The target is a DUF2147 domain-containing protein from an unclassified Sphingomonas.

Target sequence: MILSIVLSGAAYAADGITGDWVSQDGKGIVTIAPCGKALCGHITRLTEKARVEGPTTDSHNPNPALRTRSLVGVQVLYGFTEQDGKWEGKIYYPFQGKTYRAYISRQSATSLKVEGCWFIICRTVAWPAAH

Starting minibinder sequence: DEIDEIEDLLRDYLSFGAKNPQFRKRAARFISALEKLEKRGDLDGVDRALEAFFKELFKGSENEDEQIRDILESYRDFESDF

Co-folded model of the target and the binder:
Amino acid sequence: MILSIVLSGAAYAADGITGDWVSQDGKGIVTIAPCGKALCGHITRLTEKARVEGPTTDSHNPNPALRTRSLVGVQVLYGFTEQDGKWEGKIYYPFQGKTYRAYISRQSATSLKVEGCWFIICRTVAWPAAH
Amino acid sequence: DEIDEIEDLLRDYLSFGAKNPQFRKRAARFISALEKLEKRGDLDGVDRALEAFFKELFKGSENEDEQIRDILESYRDFESDF
Repeated sequence: MILSIVLSGAAYAADGITGDWVSQDGKGIVTIAPCGKALCGHITRLTEKARVEGPTTDSHNPNPALRTRSLVGVQVLYGFTEQDGKWEGKIYYPFQGKTYRAYISRQSATSLKVEGCWFIICRTVAWPAAH
Repeated sequence: DEIDEIEDLLRDYLSFGAKNPQFRKRAARFISALEKLEKRGDLDGVDRALEAFFKELFKGSENEDEQIRDILESYRDFESDF
């Protein structure tokens, strides 16, 4: 009698939006990972473009006490939860110090579709996978 | 981590005014115009449409000019980011 061990892997959102992604301006590497029951995103690296063009600090943050901190480590994606194949949450853009409603979905194996919304107007950009 | 309060305020104005049928018609035309202007990338057109609609809405209010300026600045920040 041969007993086959079948390892049933739970199909978590491994093909979701987690991973390392390049922001649309080409300046930041955003790492998306679990944070409690949601997904969060932090800038984990700055690109050469960011180091040349700046800023490299959170200098436009609405809280003056935070304006001198390095952009590395800053949280930019907040509380993303999945609804019907999209992740909904908030995005912080440190270069303007602004936060928007946002929707993220996988566009391809190497690209995220990131939609930001202001009022009734939404625009979509792409975040390619980082290497 | 806090959404721009200007966009929340604008949505509240639309929701509050939707009780009036004439306002609903004005708002529908405004939304349609914004969508068309955005699709063709007419940023100055969006500025004019926002200004015209909210200038009438804020007519006679204290700080009308400041409110309009804040709305236009908020939109341009969004356009710059996206």

Every structure and every effect on binding described here comes from computation, not from experiment.

The first mutant is E79W, and its predicted binding outcome, with the starting design as the point of comparison, is a loss. Glu79, on the binder's fourth helix, lies against the target's Arg123 and forms a salt bridge with it. Tryptophan still touches the arginine but cannot pair with its charge, which probably accounts for the loss. The starting sequence remains the working design.

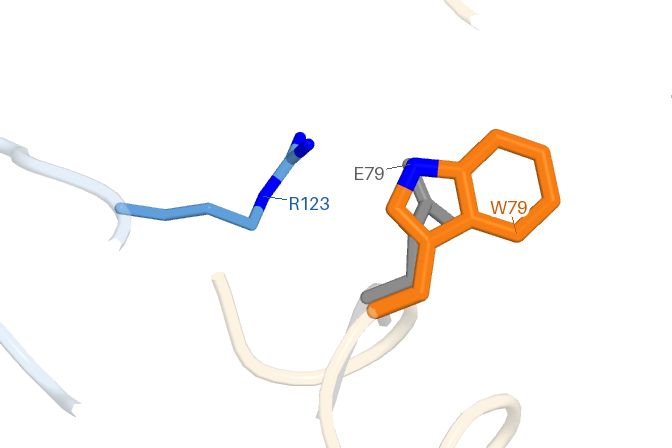
E79W beside the target's Arg123, with the old side chain in gray, the new one in orange and target residues in blue. Throughout, dashed lines are the polar contacts of just the one model drawn; the text follows the consensus of the predictions, so the two can differ.

The Y75F+D77V mutant is expected to bind far less avidly than the working design. Both edits fall on helix 4, where Tyr75 rests on the target's Trp118 and Ile121, and Asp77 makes a salt bridge to the target's Lys98 and a backbone hydrogen bond to its Tyr100. With a hydroxyl and a charge removed together, no reliable bound arrangement emerges, so neither edit can be singled out.

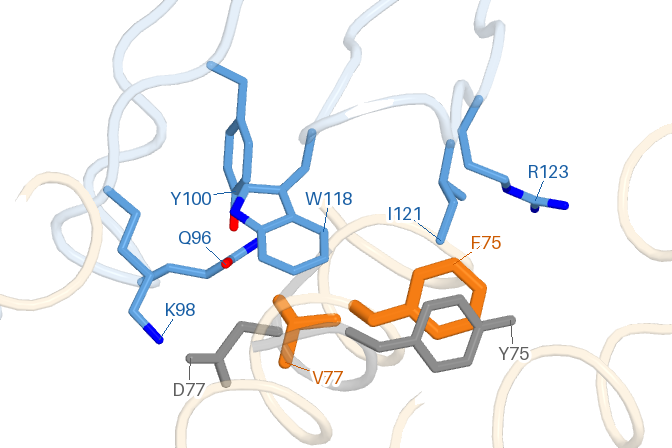
Y75F and D77V, with the target's Gln96, Lys98, Tyr100, Trp118, Ile121 and Arg123.

Against the target, the D77K form is predicted to perform better than the working design. Lysine gives up the aspartate's salt bridge and backbone hydrogen bond, and instead lies along the target's Gln96 and Lys98. On helix 1, the binder's Arg11 gains a hydrogen bond to the backbone of the target's Phe119. Evidently the ion pair is dispensable, and a long, flexible side chain may fit here well enough to offset the like charge nearby. D77K enters the working design.

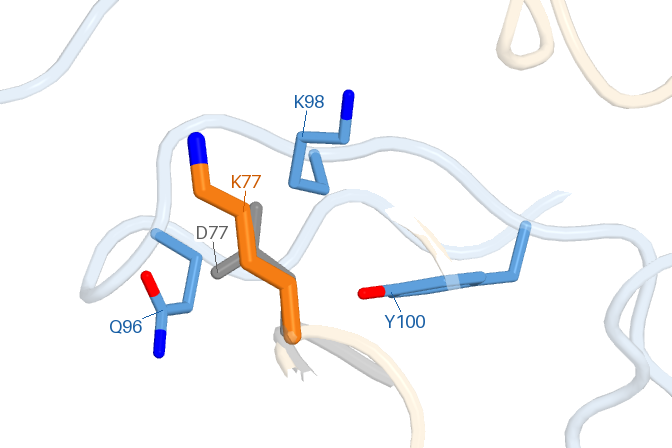
D77K, with the target's Gln96, Lys98 and Tyr100.

Taken together, L14E+F54H+F82V appear to disfavor binding strongly in the model. Leu14 on helix 1 and Phe54 on helix 3 both touch the target's Phe119, while the binder's terminal Phe82 covers the target's Tyr100, Gly116, Arg123 and Val125. The mutant has no dependable docked structure. A plausible reading is that it puts polar groups around an aromatic ring while shrinking a second hydrophobic anchor, and it is set aside.

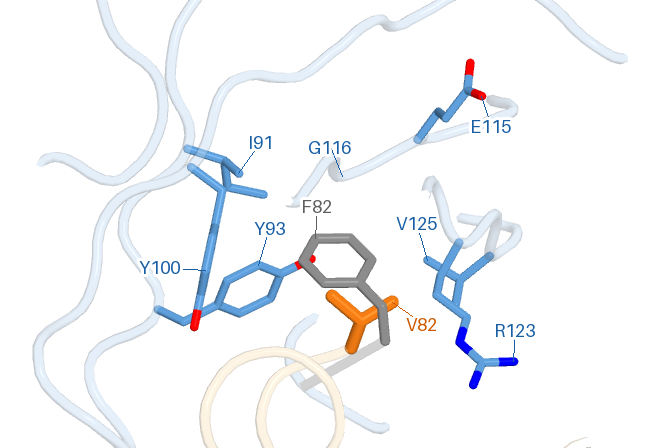
F82V, with target residues including Ile91, Tyr93, Tyr100, Gly116, Arg123 and Val125.

The set E2A+F78Y+F82I is predicted to underperform the working design by a wide margin. Glu2 only grazes the target, and alanine makes no lasting contact. Phe78, on helix 4, sits among the target's Tyr100, Gly116, Cys117, Trp118, Ile121, Cys122 and Arg123. Tyrosine keeps most of these neighbors and adds hydrogen bonds to the target backbone, but loses Cys122. Ile82 reaches the target's Tyr93 while letting go of Tyr100 and Val125. The new hydrogen bonds do not rescue the set, perhaps because hydrophobic fit matters more here.

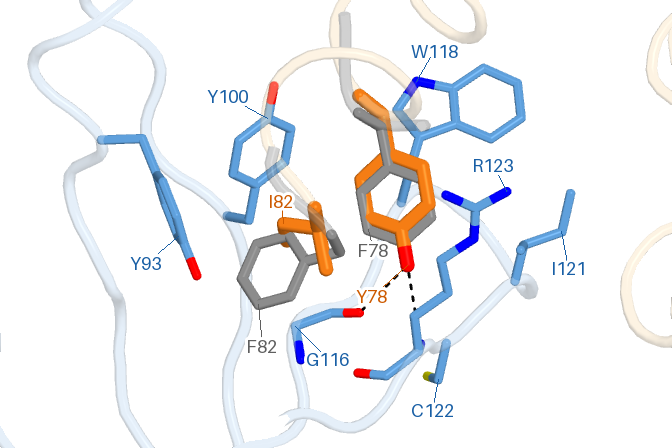
F78Y and F82I, with target residues including Tyr93, Tyr100, Gly116, Cys122 and Arg123.

For the E7R+Y75F+E79S mutant, the expected strength of binding shrinks sharply. On helix 1, Glu7 pairs with the target's Arg101, whereas Arg7 confronts it with a like charge. Ser79 abandons the salt bridge to the target's Arg123, and Phe75 keeps the tyrosine's packing partners. The binder's Leu14 and Phe54 also slip off the target's Phe119. Removing two acids that face a basic surface is the likeliest cause, and the mutant is dropped.

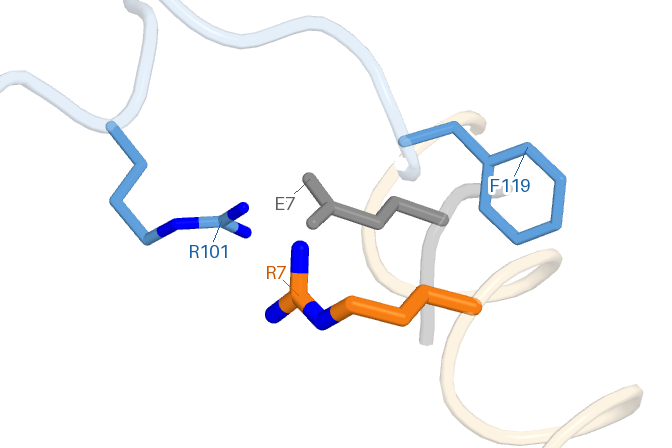
E7R near the target's Arg101 and Phe119, with the old binder superposed on the new pose.

The computed outcome for F78M, relative to the working design, is a large loss. Methionine still reaches the target's Tyr100, Trp118, Cys122 and Arg123, but no longer meets Gly116, Cys117 or Ile121. Because the edit stands alone, it suggests that hydrophobic character is not enough: this site seems to need the broad, flat ring of phenylalanine. Phe78 stays.

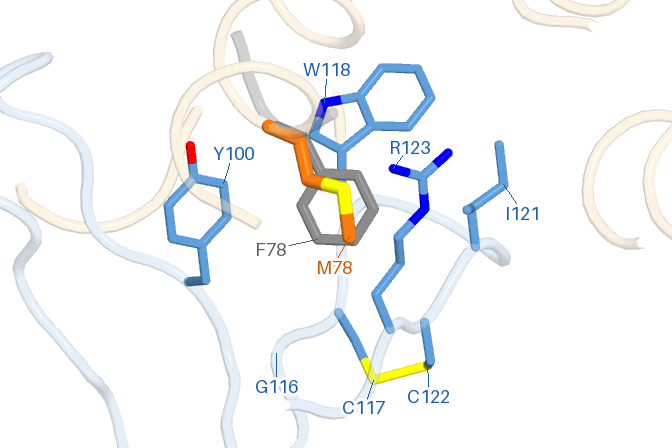
F78M, with the target's Tyr100, Gly116, Cys117, Trp118, Ile121, Cys122 and Arg123.

The S74L+D81A mutant is predicted to bind more avidly than the working design. On helix 4, Leu74 trades the serine's hydrogen bond to the target's Trp118 for purely nonpolar contact, which suits an indole ring. Ala81 retains a backbone hydrogen bond to the target's Gln24 and contact with Tyr93, while releasing Gln96 and Tyr100. The binder shifts, so that its Glu7 pairs with the target's Lys98 and its Phe23 and Phe30 meet Ile120. The gain may come from either edit or from the shared repositioning, and both are carried forward.

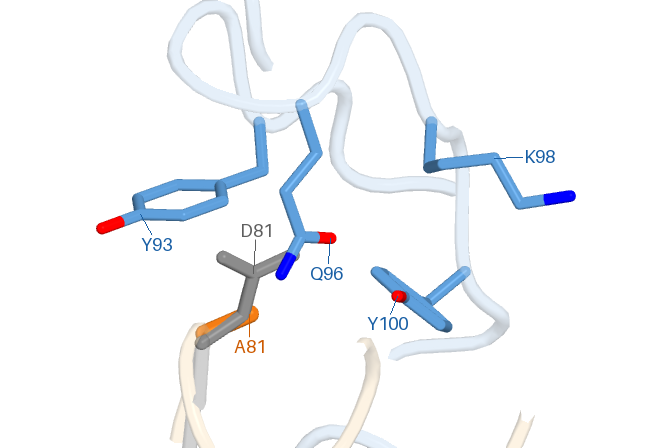
D81A, with the target's Tyr93, Gln96, Lys98 and Tyr100.

The E38Q+A81I form is expected to perform far worse than the working design. On helix 2, Gln38 replaces a salt bridge to the target's Arg123 with contact to Ile121 and a hydrogen bond to the backbone of Cys122. Ile81 spreads onto the target's Gln96 and Tyr100, while the binder's Phe23 leaves the target's Ile120. The extra bulk may disturb how the binder sits, but these contacts do not clearly explain so large a drop. Neither edit is kept.

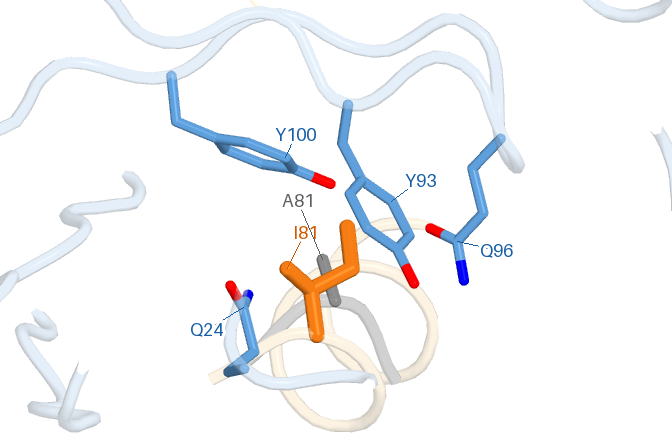
A81I, with the target's Gln24, Tyr93, Gln96 and Tyr100.

Taken on its own, F58Y is predicted to disfavor binding strongly. Position 58, on helix 3, makes no persistent contact with the target as either residue. Yet the binder's Glu7, Leu10 and Phe23 lose their respective contacts with the target's Lys98, Trp118 and Ile120, while other contacts form along helix 2. The effect is presumably indirect, with the added hydroxyl perhaps altering how the helices pack together. Phe58 is retained.

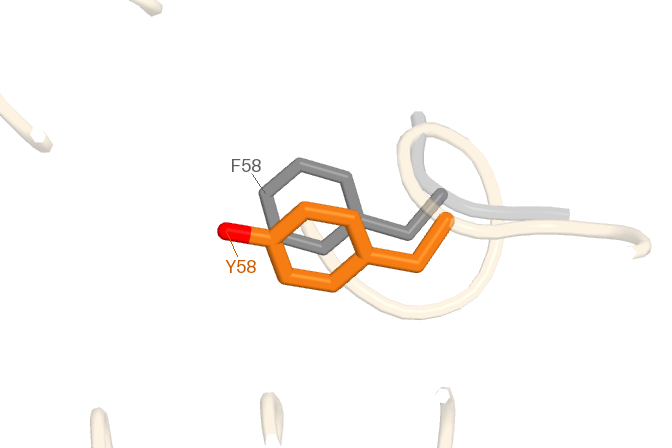
F58Y, with the old binder superposed on the new pose and no target residue close enough to draw.

In the model, the set L14W+L34D+A81Y ranks far below the working design. Trp14 extends from the target's Phe119 to Ile120, and Tyr81 adds packing against its Gln24 and Ile91. On helix 2, Asp34 forfeits the leucine's contact with the target's Ile121 and pairs with Arg123, which the binder's Glu38 no longer does. The salt bridge has thus only changed hands, at the price of a hydrophobic contact. That exchange may be costly, as may the two bulky rings, and the set is discarded.

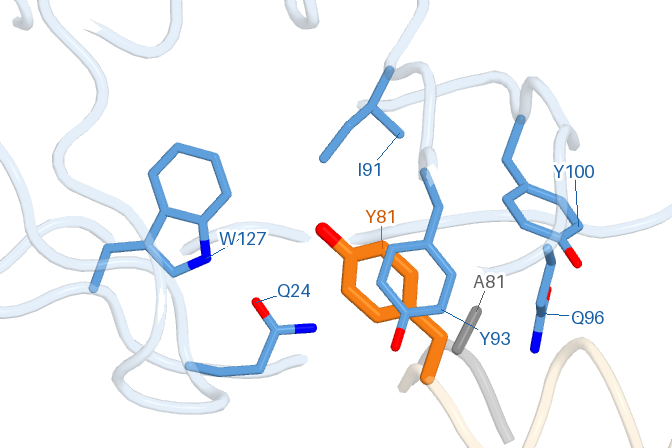
A81Y, with the target's Gln24, Ile91, Tyr93, Gln96, Tyr100 and Trp127.

For the R11A+I31L+E38R mutant, the predicted strength of binding grows. Arg11 has no stable target contact by this stage, and neither does alanine. Leu31, on helix 2, touches both Ile120 and Ile121 of the target, where isoleucine reaches only Ile120. Arg38 lies against the target's Arg123 despite their like charges, and the binder's Glu79 takes up the salt bridge that Glu38 surrenders. Broader nonpolar coverage with the ion pair preserved could explain the gain, although the edits are not separated. All three join the working design.

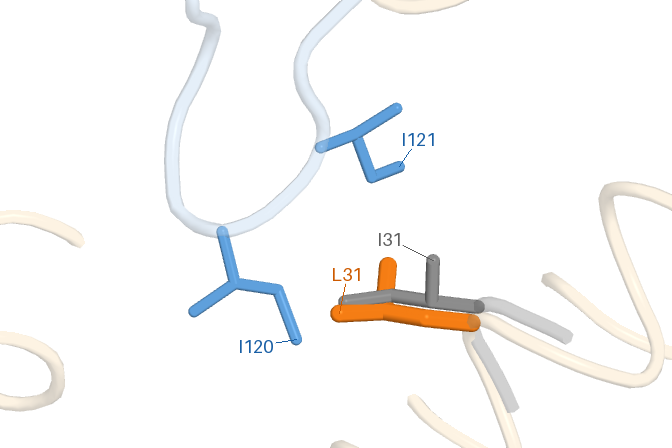
I31L, with the target's Ile120 and Ile121.

With the working design as the reference, the modelled outcome for E7D+L14D+A81L is a loss. Asp7 maintains the salt bridge to the target's Lys98, and Asp14 adds one to Arg101, though it places a charge against Phe119. Leu81 reaches the target's Gln96 and Tyr100, while the binder's Phe82 loses Ile91 and Tyr100. A larger residue at 81 may therefore compete with its own neighbor. The edits are not adopted.

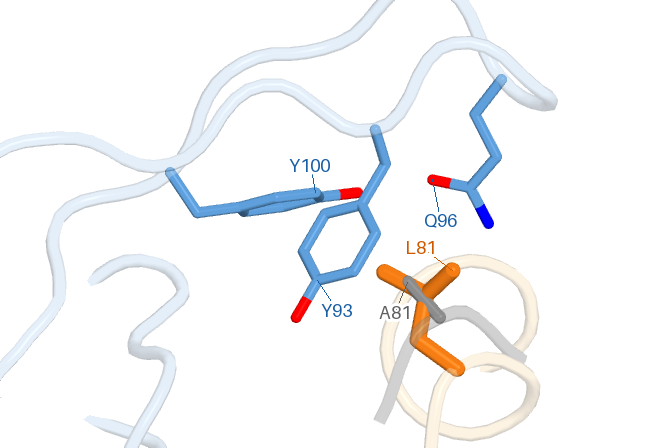
A81L, with the target's Tyr93, Gln96 and Tyr100.

The I71L mutant is predicted to bind less avidly than the working design. Either isomer at this helix 4 position touches the target's Trp118, and the only contact lost is between the binder's Arg38 and the target's Arg123. The contacts offer little explanation, though the branching of isoleucine may give a closer fit. Ile71 stays.

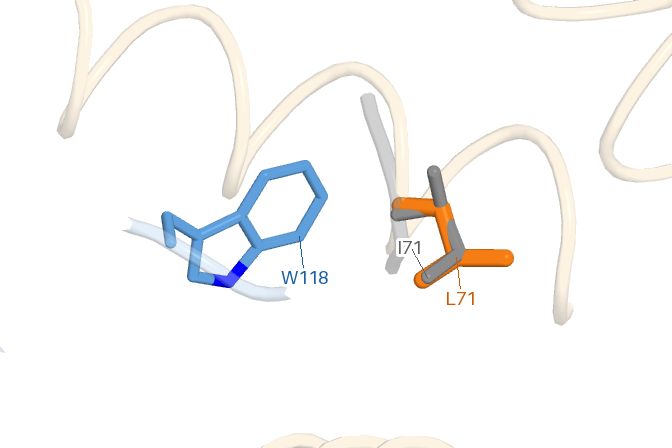
I71L, with the target's Trp118.

The E7F+F54M+Y75I form is predicted to perform much worse than the working design. It removes the binder's salt bridge to the target's Lys98, along with the aromatic rings that meet the target's Phe119 from position 54 and its Trp118 and Ile121 from position 75. No convincing complex results, so the damage cannot be apportioned, and the mutant is set aside.

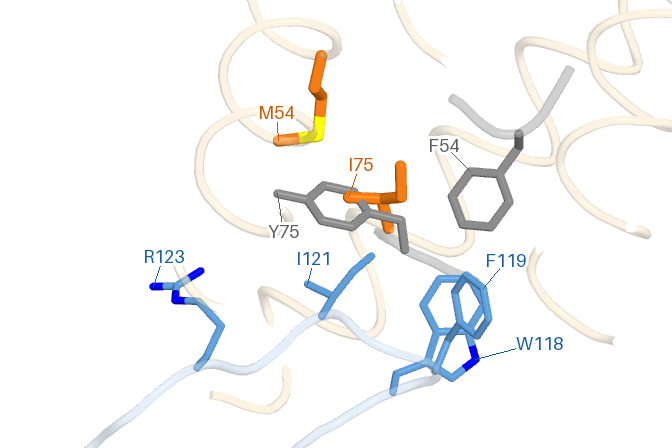
F54M and Y75I, with the target's Trp118, Phe119, Ile121 and Arg123.

Taken together, K77T+F78L+A81G are computed to disfavor binding heavily. Thr77 preserves the backbone hydrogen bond that Lys77 now makes to the target's Gln96, but Gly81 loses contact with Tyr93 and may loosen the end of the helix. Leu78 holds only the target's Tyr100, Ile121 and Arg123, leaving the stretch from Gly116 to Trp118, and Cys122, uncovered. Given the result with methionine, the missing ring is the leading suspect. None of these edits is kept.

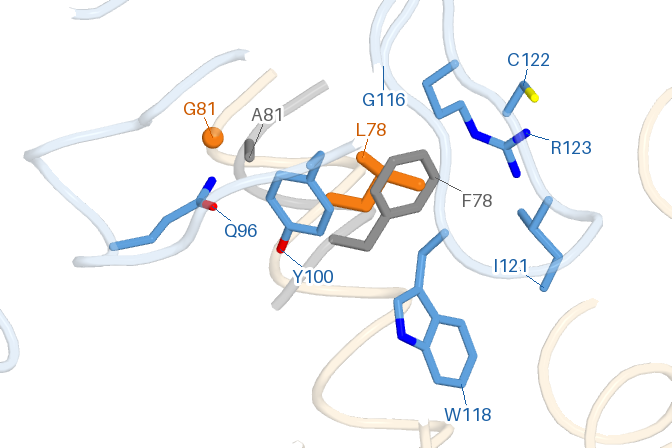
F78L and A81G, with target residues including Gln96, Tyr100, Gly116, Trp118, Ile121 and Arg123.

The set L10A+K77D+S80K is expected to underperform the working design. On helix 1, Ala10 keeps the target's Phe119 but falls short of Trp118. The restored Asp77 touches the target's Lys98 without recovering a salt bridge, and Lys80 gives up the serine's hydrogen bond to Gln96. The binder's Glu7 switches from the target's Lys98 to Arg101, and its Leu14 leaves Phe119. Thinner packing and the lost hydrogen bond may both contribute, and the working design is unchanged.

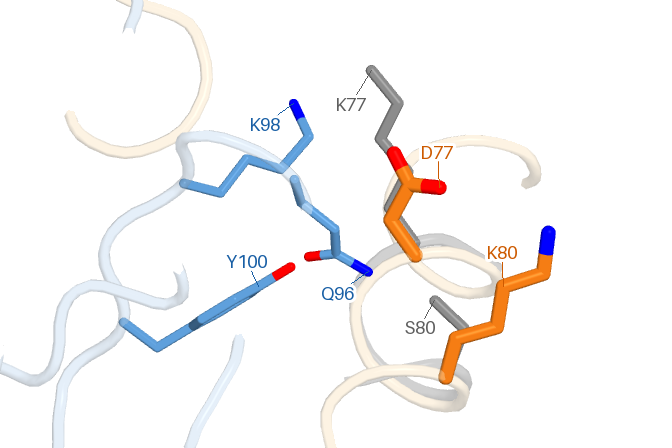
K77D and S80K, with the target's Gln96, Lys98 and Tyr100.

For the L10A+I71L mutant, the predicted strength of binding shrinks. Ala10 again loses the target's Trp118, while Leu71 still touches it. The binder's Ile6 and Phe53 move onto the target's Phe119 as Leu14 comes away, and Glu7 parts from the target's Lys98. This repeated rearrangement suggests that Leu10 helps position helix 1. Since I71L is unfavorable alone, however, the cost of the alanine remains uncertain, and neither edit is adopted.

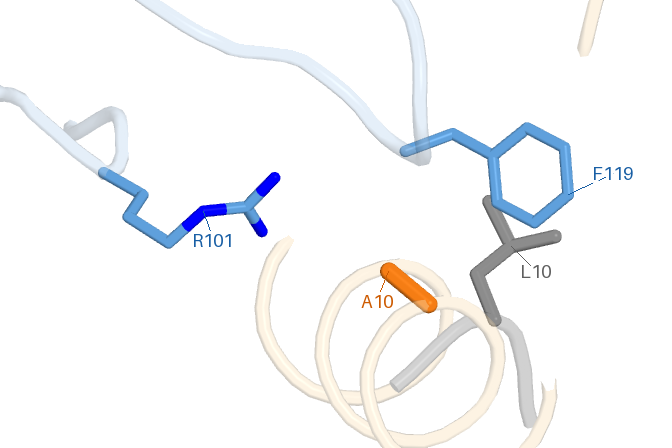
L10A near the target's Arg101 and Phe119, with the old binder superposed on the new pose.

The best design overall carries R11A+I31L+E38R+S74L+D77K+D81A. It has a confidently modelled interface and is predicted to bind far better than the starting design.

Final sequence: DEIDEIEDLLADYLSFGAKNPQFRKRAARFLSALEKLRKRGDLDGVDRALEAFFKELFKGSENEDEQIRDILELYRKFESAF

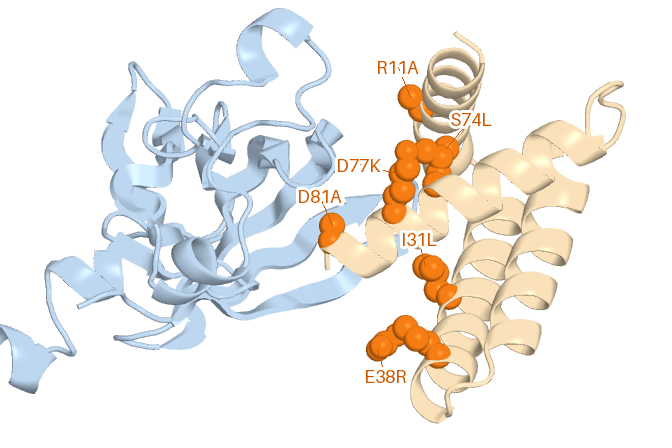
The final complex, with the target in pale blue, the binder in pale orange and the side chains that differ from the start as orange spheres.

The predictions favor a binder that wraps the target's hydrophobic stretch from Trp118 to Ile121 in nonpolar side chains. The binder's Leu10, Ile71, Leu74 and Tyr75 meet Trp118. Its Leu10, Tyr13, Leu14, Phe54 and Leu57 surround Phe119, and its Phe23, Phe30, Leu31, Leu34 and Phe53 cover the two isoleucines. The clearest preference is for phenylalanine at binder position 78, between the target's Tyr100, Trp118 and Arg123. Nearby, the favored arrangement has a small alanine at 81 and a phenylalanine at 82 that spans the target's Ile91, Tyr100, Gly116 and Val125.

Around this core, the predictions favor acids at binder positions 7 and 79, facing the target's Lys98 and Arg123, with Ser80 hydrogen-bonding to its Gln96. Charge alone is a poor guide, since the binder's Lys77 is preferred to aspartate and its Arg38 is tolerated beside a target arginine. The changes to avoid are replacing Phe78, removing the acid at 79, and even conservative swaps at Ile71 or at Phe58, which lies off the interface. Evidence from combined edits also argues against charges at 14 or 34, bulk at 81, and smaller side chains at 10 or 82.